The starting design is a 63-residue minibinder that lays two helices against a DUF3168 domain-containing protein from Nocardiopsaceae. Every structure and binding effect described here is computed, with nothing measured.

Target: MSSSTTPARRPVADIQTALYQRLTAPDADLGAAVYDYVPEPDDASWPYVTIGEAIETPANAHDFLGRDTTLYLNVWSRYRGFAEANAVANQLTALLDHRPAELNVGPGQYVTSVRFEFSQTLRDGEDPRIRRVAIRFRIRTAQT

Starting design: SWIDALSFVTDEQRALLQAYWSAILRKLAAGGPESLREAREYAEEVGSLLENFYRNYLERQRQ

Structure prediction before any mutation:
Amino acid sequence: MSSSTTPARRPVADIQTALYQRLTAPDADLGAAVYDYVPEPDDASWPYVTIGEAIETPANAHDFLGRDTTLYLNVWSRYRGFAEANAVANQLTALLDHRPAELNVGPGQYVTSVRFEFSQTLRDGEDPRIRRVAIRFRIRTAQT
Amino acid sequence: SWIDALSFVTDEQRALLQAYWSAILRKLAAGGPESLREAREYAEEVGSLLENFYRNYLERQRQ
Repeated sequence: MSSSTTPARRPVADIQTALYQRLTAPDADLGAAVYDYVPEPDDASWPYVTIGEAIETPANAHDFLGRDTTLYLNVWSRYRGFAEANAVANQLTALLDHRPAELNVGPGQYVTSVRFEFSQTLRDGEDPRIRRVAIRFRIRTAQT
Repeated sequence: SWIDALSFVTDEQRALLQAYWSAILRKLAAGGPESLREAREYAEEVGSLLENFYRNYLERQRQ
């Protein structure tokens, strides 16, 4: 088994930063603001995407240092139906699904897989005018 | 092996590819549908690594 002389990194912050940079790049054409925190609704630019918290587990590859990260991207919309939220969600998937090379997590680390897992459309319980599409991605990384 | 012949990778990148390749071979030897699925996933990840390593190489060549 190949072992690294470098300590295993926790890639969550690097992944969240890479997602923010990818989604806010001029060529992303997302049609939504991007936040890595939960904005106050009255302060947010609508529609918007929040980069959610991530669940990180070891890849358990005894051959290399890797991580599995599961995280949500949430699309928030106040349009009177789901069309706006779904359009943003479709663009998120187009930008990210099966495109690990698009995410730059810094030197010595690599995103090796990005997979859409599922999405769910929801109406907000506190304000039913708000539409949310929650999208779960599984992201794998490897460290040299 | 084919990994040893790659001219665009660093020693550290080569070692990572070798680790992935070893994992793939062990999954193939174990057999069964889950191990074969995992081997396919690792093979796709090797493809992503090679793409990244080649891009890194081209960037080094520009300097």

The binder's first helix rests on the target's Phe64, Ala142 and Thr144 and forms a salt bridge with Asp63. The second crosses the strands bearing Tyr110, Thr112, Arg115 and Arg140. Throughout, residues mentioned with numbers of 60 or above are the target's, and the rest are the binder's. Each variant is built from, and compared with, the best design so far, called the template.

The first change is Glu45Gln, in the second helix. The glutamate hydrogen-bonds to the target's Thr112, touches Ser113 and forms a salt bridge with Arg140. This variant is predicted to bind far better and becomes the template. Glutamine keeps the hydrogen bond and still lies against Arg140, without the charge pairing. Elsewhere, the binder's Lys27 and Tyr42 both engage Asp63, so the gain may come from how the whole binder settles.

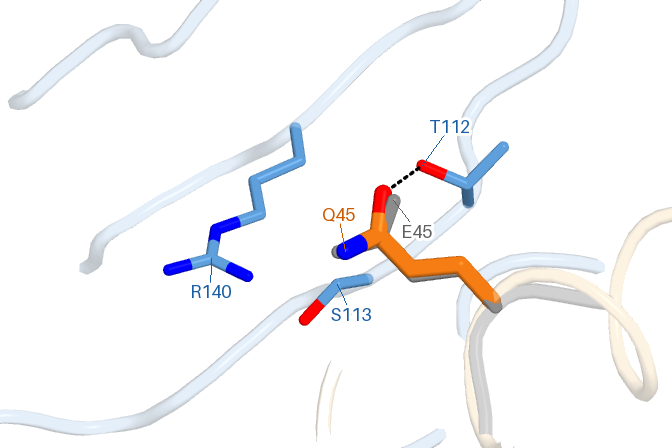
Glu45Gln beside Thr112, Ser113 and Arg140, with the old side chain gray, the new one orange and target residues blue. Throughout, dashed lines are the polar contacts of just the one model drawn; the text goes by what most predictions agree on, which may be fewer bonds.

Glu12Pro replaces a first-helix residue that only grazes Thr144. Predicted binding is far worse, and the binder can no longer be placed reliably. Proline lacks the backbone hydrogen that a helix relies on, so it probably disturbs the helix itself.

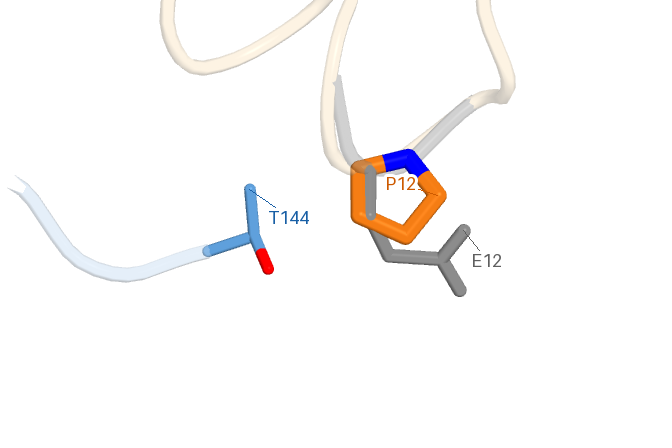
Glu12Pro near the target's Thr144, laid onto the template's pose.

Asn56Glu alters a residue late in the second helix, just within reach of Tyr110. The variant is predicted to bind better, and the change is kept. Glutamate hydrogen-bonds to the tyrosine and rests against it, apparently helped by its extra length.

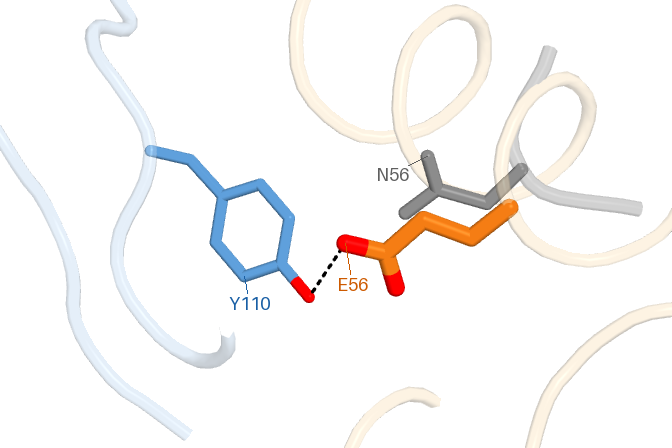
Asn56Glu beside the target's Tyr110.

Gln45Glu restores the original residue where glutamine touches Thr112 and Arg140. Predicted binding is about the same, so the template keeps glutamine. Glu45 regains its salt bridge with Arg140 while the binder's Glu41 loses its own, which may amount to an even trade.

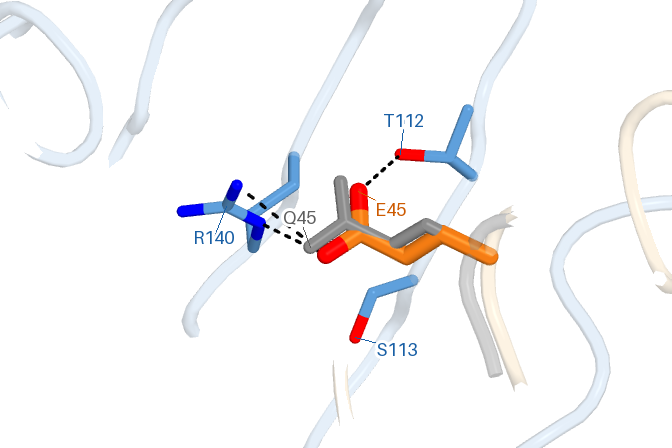
Gln45Glu with the target's Thr112, Ser113 and Arg140.

Glu41Gln, Glu44Asn and Glu51Leu come together. In the template, Glu41 pairs with Arg115 and Arg140, Glu44 pairs with Arg115, and Glu51 brushes Ala101. The combination is predicted to bind far worse. The binder sits differently, with Gln41 meeting Asn104 and Gly106 and the other two finding no lasting partner. Losing the acids that face the arginines is a plausible cause, though no change is tested alone.

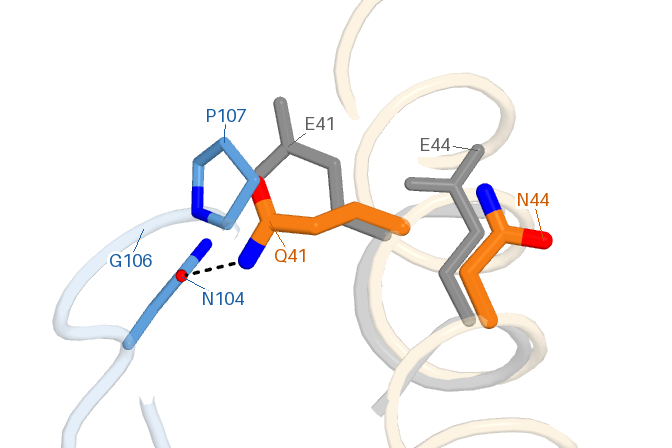
Glu41Gln and Glu44Asn with the target's Asn104, Gly106 and Pro107, the template laid onto the new pose.

Another variant combines Glu41Lys, Phe53His and Glu56Pro. Glu41 bridges both arginines, Phe53 lies against Tyr110 and Thr144, and Glu56 hydrogen-bonds to Tyr110. Binding is predicted to be much worse, and no dependable pose emerges. A positive charge facing arginines, a more polar ring and a proline within a helix could each contribute.

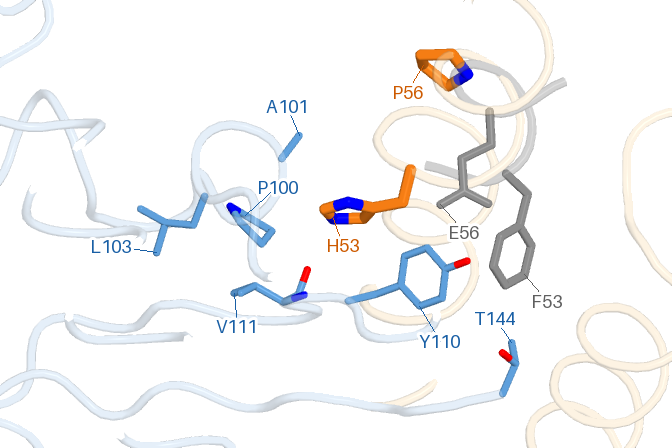
Phe53His and Glu56Pro laid onto the template's pose, near target residues including Tyr110 and Thr144.

Ala19Arg puts a long, charged side chain on the first helix, where alanine skims Phe64 and Leu65. It is predicted to bind about as well as the template and is not kept. Arginine makes only glancing contact with Leu65 and Gln143, and a new hydrogen bond from the binder's Tyr20 to the Leu65 backbone brings no evident benefit.

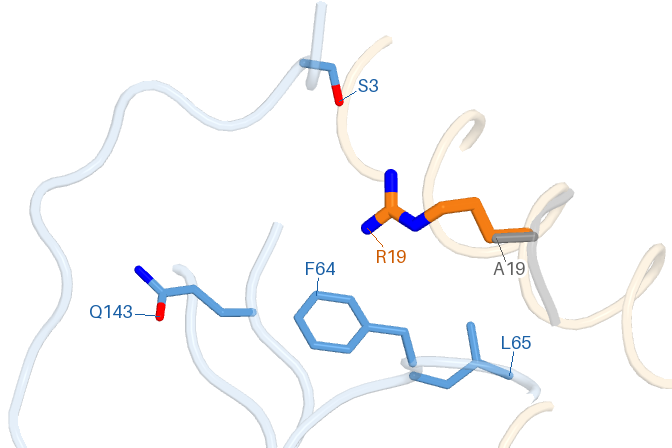
Ala19Arg near the target's Phe64, Leu65 and Gln143.

Ser48Ala removes a hydroxyl from the middle of the second helix, where serine hydrogen-bonds to the Val111 backbone and touches Thr112. The result is predicted to bind better and takes over as the template. Alanine gives up the hydrogen bond but nestles against Pro100 and Thr112. A small nonpolar group seems to suit this spot, and alanine's preference for helices may also help.

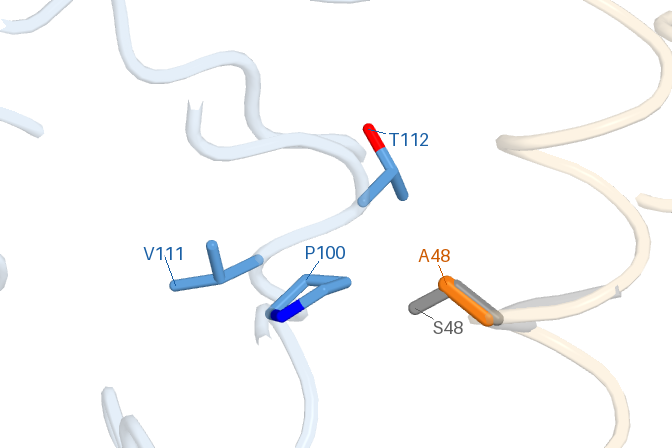
Ser48Ala with the target's Pro100, Val111 and Thr112.

Ala19Arg returns on this template, where the alanine lightly touches Leu65. Predicted binding hardly moves, and alanine stays. Arginine now hydrogen-bonds to the Phe64 backbone and leans on Leu65, but the cost of ordering a flexible side chain may cancel those gains.

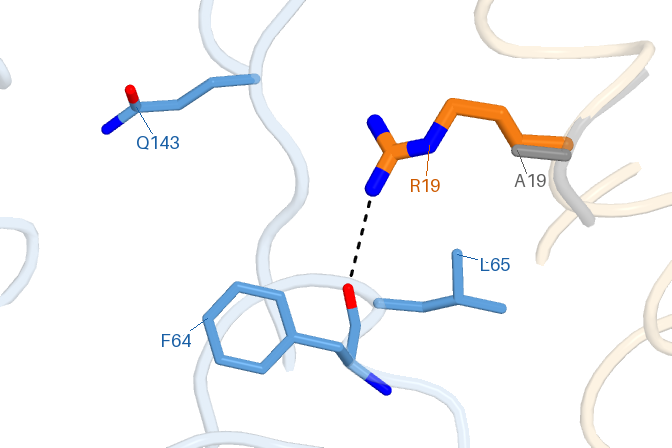
Ala19Arg beside the target's Phe64, Leu65 and Gln143.

Gln45Glu also comes up again, this time replacing a glutamine that contacts only Thr112. The variant is predicted to bind no better or worse, leaving the template as it is. As before, Glu45 picks up Ser113 and the Arg140 salt bridge while Glu41 loses that bridge, suggesting that the two acids compete for one partner.

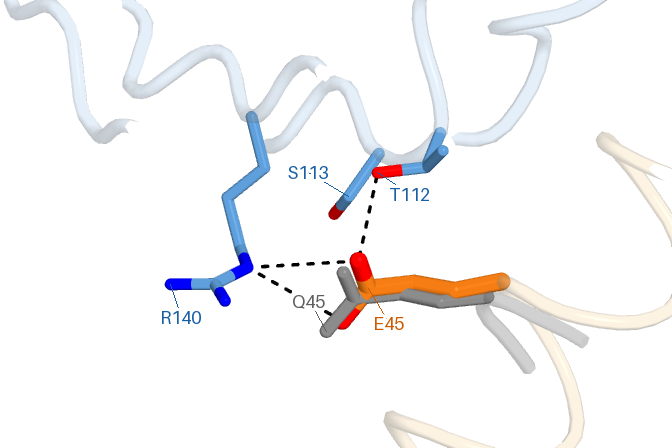
Gln45Glu facing the target's Thr112, Ser113 and Arg140.

Arg26Lys, Glu38Tyr and Ala48Ser span both helices. Arg26 forms a salt bridge with Asp63, Glu38 grazes Asn60, and Ala48 sits against Pro100 and Thr112. Together they make predicted binding far worse. Lys26 has no stable contact, Tyr38 touches His62, and Ser48 trades Pro100 for its old hydrogen bond. Serine has already fared worse than alanine here, and the lost salt bridge may add to the cost.

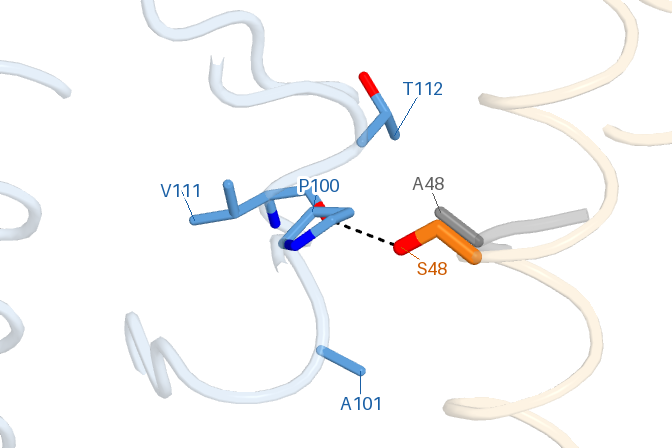
Ala48Ser among the target's Pro100, Ala101, Val111 and Thr112.

Glu44Asp, Asn52Asp and Phe53Tyr each swap a residue for a close relative. Glu44 pairs with Arg115, while the other two rest on Tyr110. This variant is predicted to bind far worse. Its placement is too uncertain to read contacts from, so the shorter acid, the added charge and the extra hydroxyl all remain suspects.

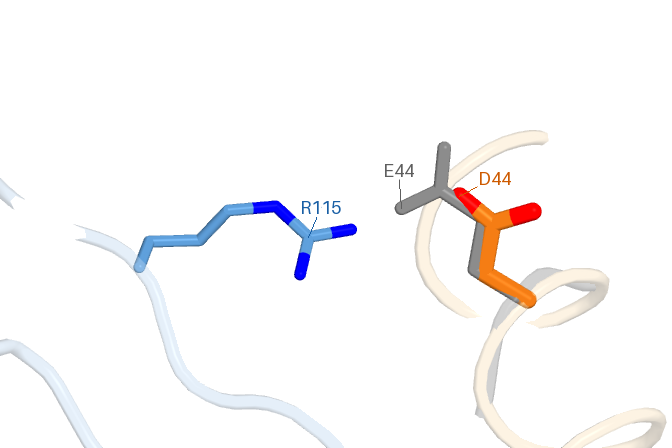
Glu44Asp near the target's Arg115, laid onto the template's pose.

Glu41Asp, Gln45Glu and Glu51Val run along the second helix, where the old residues contact Arg140, Thr112 and Ala101, respectively. Predicted binding is better, and all three changes carry forward. Asp41 pairs with Arg115, Glu45 takes Arg140 while holding on to Thr112, and Val51 lies against Ala101. The binder's Phe53 also reaches Thr144. Giving the two acids separate arginines may relieve their competition, though the valine could contribute too.

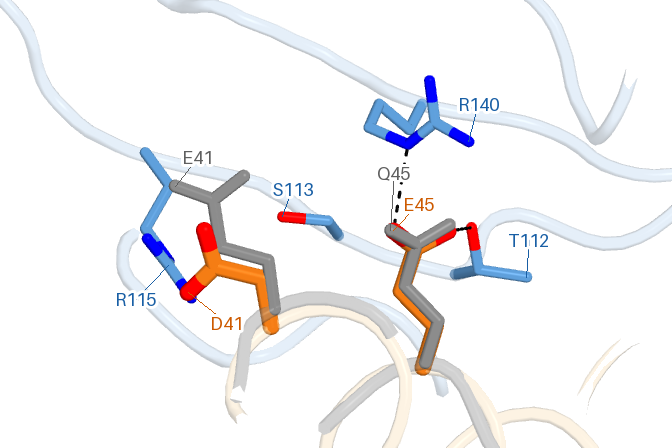
Gln45Glu and Glu41Asp with the target's Thr112, Ser113, Arg115 and Arg140.

Next come Glu45Gln, Val51Gln and Arg55Tyr. Glu45 holds Thr112, Ser113 and Arg140, while Val51 and Arg55 both touch Ala101, the arginine hydrogen-bonding to its backbone. The variant is predicted to bind worse. Gln45 loses the salt bridge, Gln51 scarcely reaches Ala101, and Tyr55 makes no lasting contact. Since glutamine at 45 does at least as well as glutamate in earlier templates, the looser hold on Ala101 is a likely factor, but the effects cannot be separated.

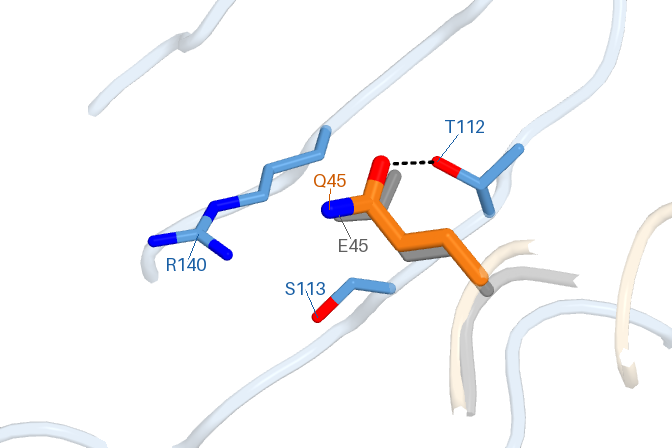
Glu45Gln beside the target's Thr112, Ser113 and Arg140.

Leu16Ser changes a first-helix residue that now only skims Ala142, Gln143 and Thr144. Binding is predicted to be far worse. Serine still brushes Thr144, but the binder's Tyr20 leaves Ala142 and its Tyr42 leaves Asp63. Leucine's nonpolar bulk probably supports the helices in the arrangement those contacts need.

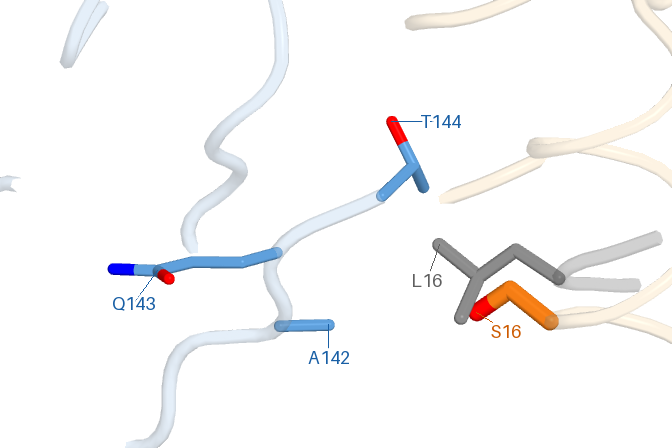
Leu16Ser near the target's Ala142, Gln143 and Thr144.

One turn away, Gln13Asp replaces a residue in faint contact with Tyr110 and Thr144. The prediction is for far worse binding, with no trustworthy pose. Such light contacts do not explain the drop, although aspartate's charge and poor fit in helices might.

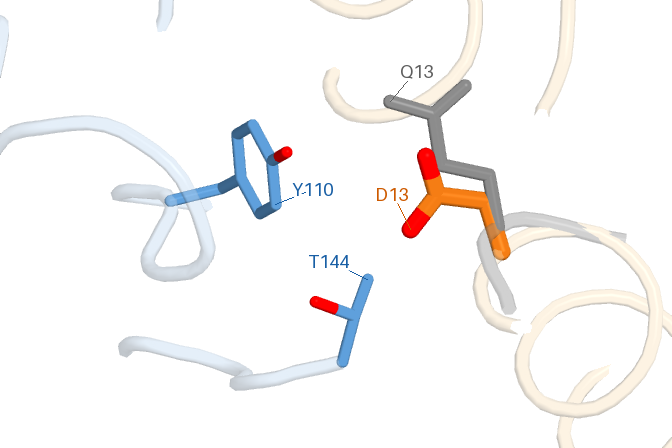
Gln13Asp near the target's Tyr110 and Thr144, laid onto the template's pose.

Ala48Val enlarges the side chain that touches Pro100 and Thr112. It is predicted to bind worse, so alanine remains. Valine keeps only Pro100. Farther off, the first helix gains contacts with Phe64 and Ala142, while the binder's Lys27 and Tyr42 lose their polar bonds to Asp63. The branched side chain may be too bulky here, nudging the whole binder.

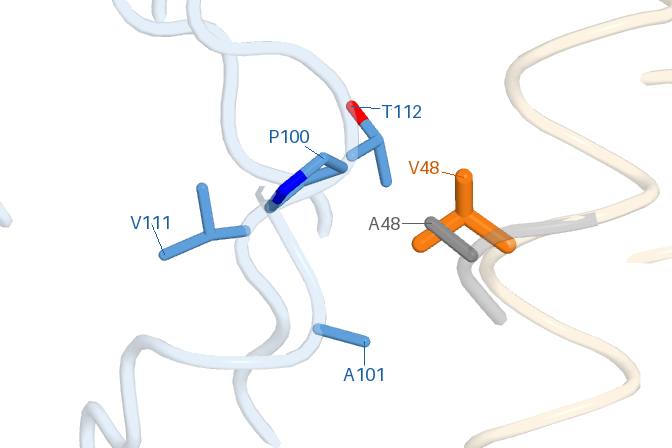
Ala48Val among the target's Pro100, Ala101, Val111 and Thr112.

The best design overall carries Glu41Asp, Ser48Ala, Glu51Val and Asn56Glu, with position 45 back at its original glutamate. It is predicted to bind far better than the start, and its interface is modelled with confidence.

Final design: SWIDALSFVTDEQRALLQAYWSAILRKLAAGGPESLREARDYAEEVGALLVNFYREYLERQRQ

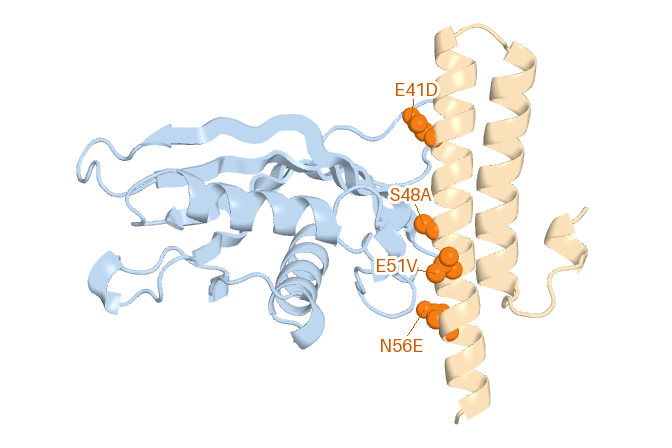
The final complex, with the target pale blue, the binder pale orange and side chains that differ from the start as orange spheres.

Against this target, the predictions favor a second helix that presents acids to the two arginines: Asp41 and Glu44 to Arg115, and Glu45 to Arg140. Position 45 also hydrogen-bonds to Thr112, and glutamine serves at least as well there when position 41 is glutamate. Position 48 does best small and nonpolar, with alanine ahead of both serine and valine. Leu49, Asn52, Phe53 and a hydrogen-bonding Glu56 gather around the target's Tyr110, while Val51 and Arg55 cover Ala101. At the target's loop, the basic Arg26 and Lys27 join Tyr42 in holding Asp63, and the aromatic Tyr20 spans Leu65 and Ala142.

The predictions also favor keeping Gln13 and Leu16 despite their light contacts, whereas position 19 accepts alanine or arginine. They argue against proline in the helices and, on the weaker evidence of combined changes, against removing the acids at 41 and 44 or disturbing the residues around Tyr110 and Ala101.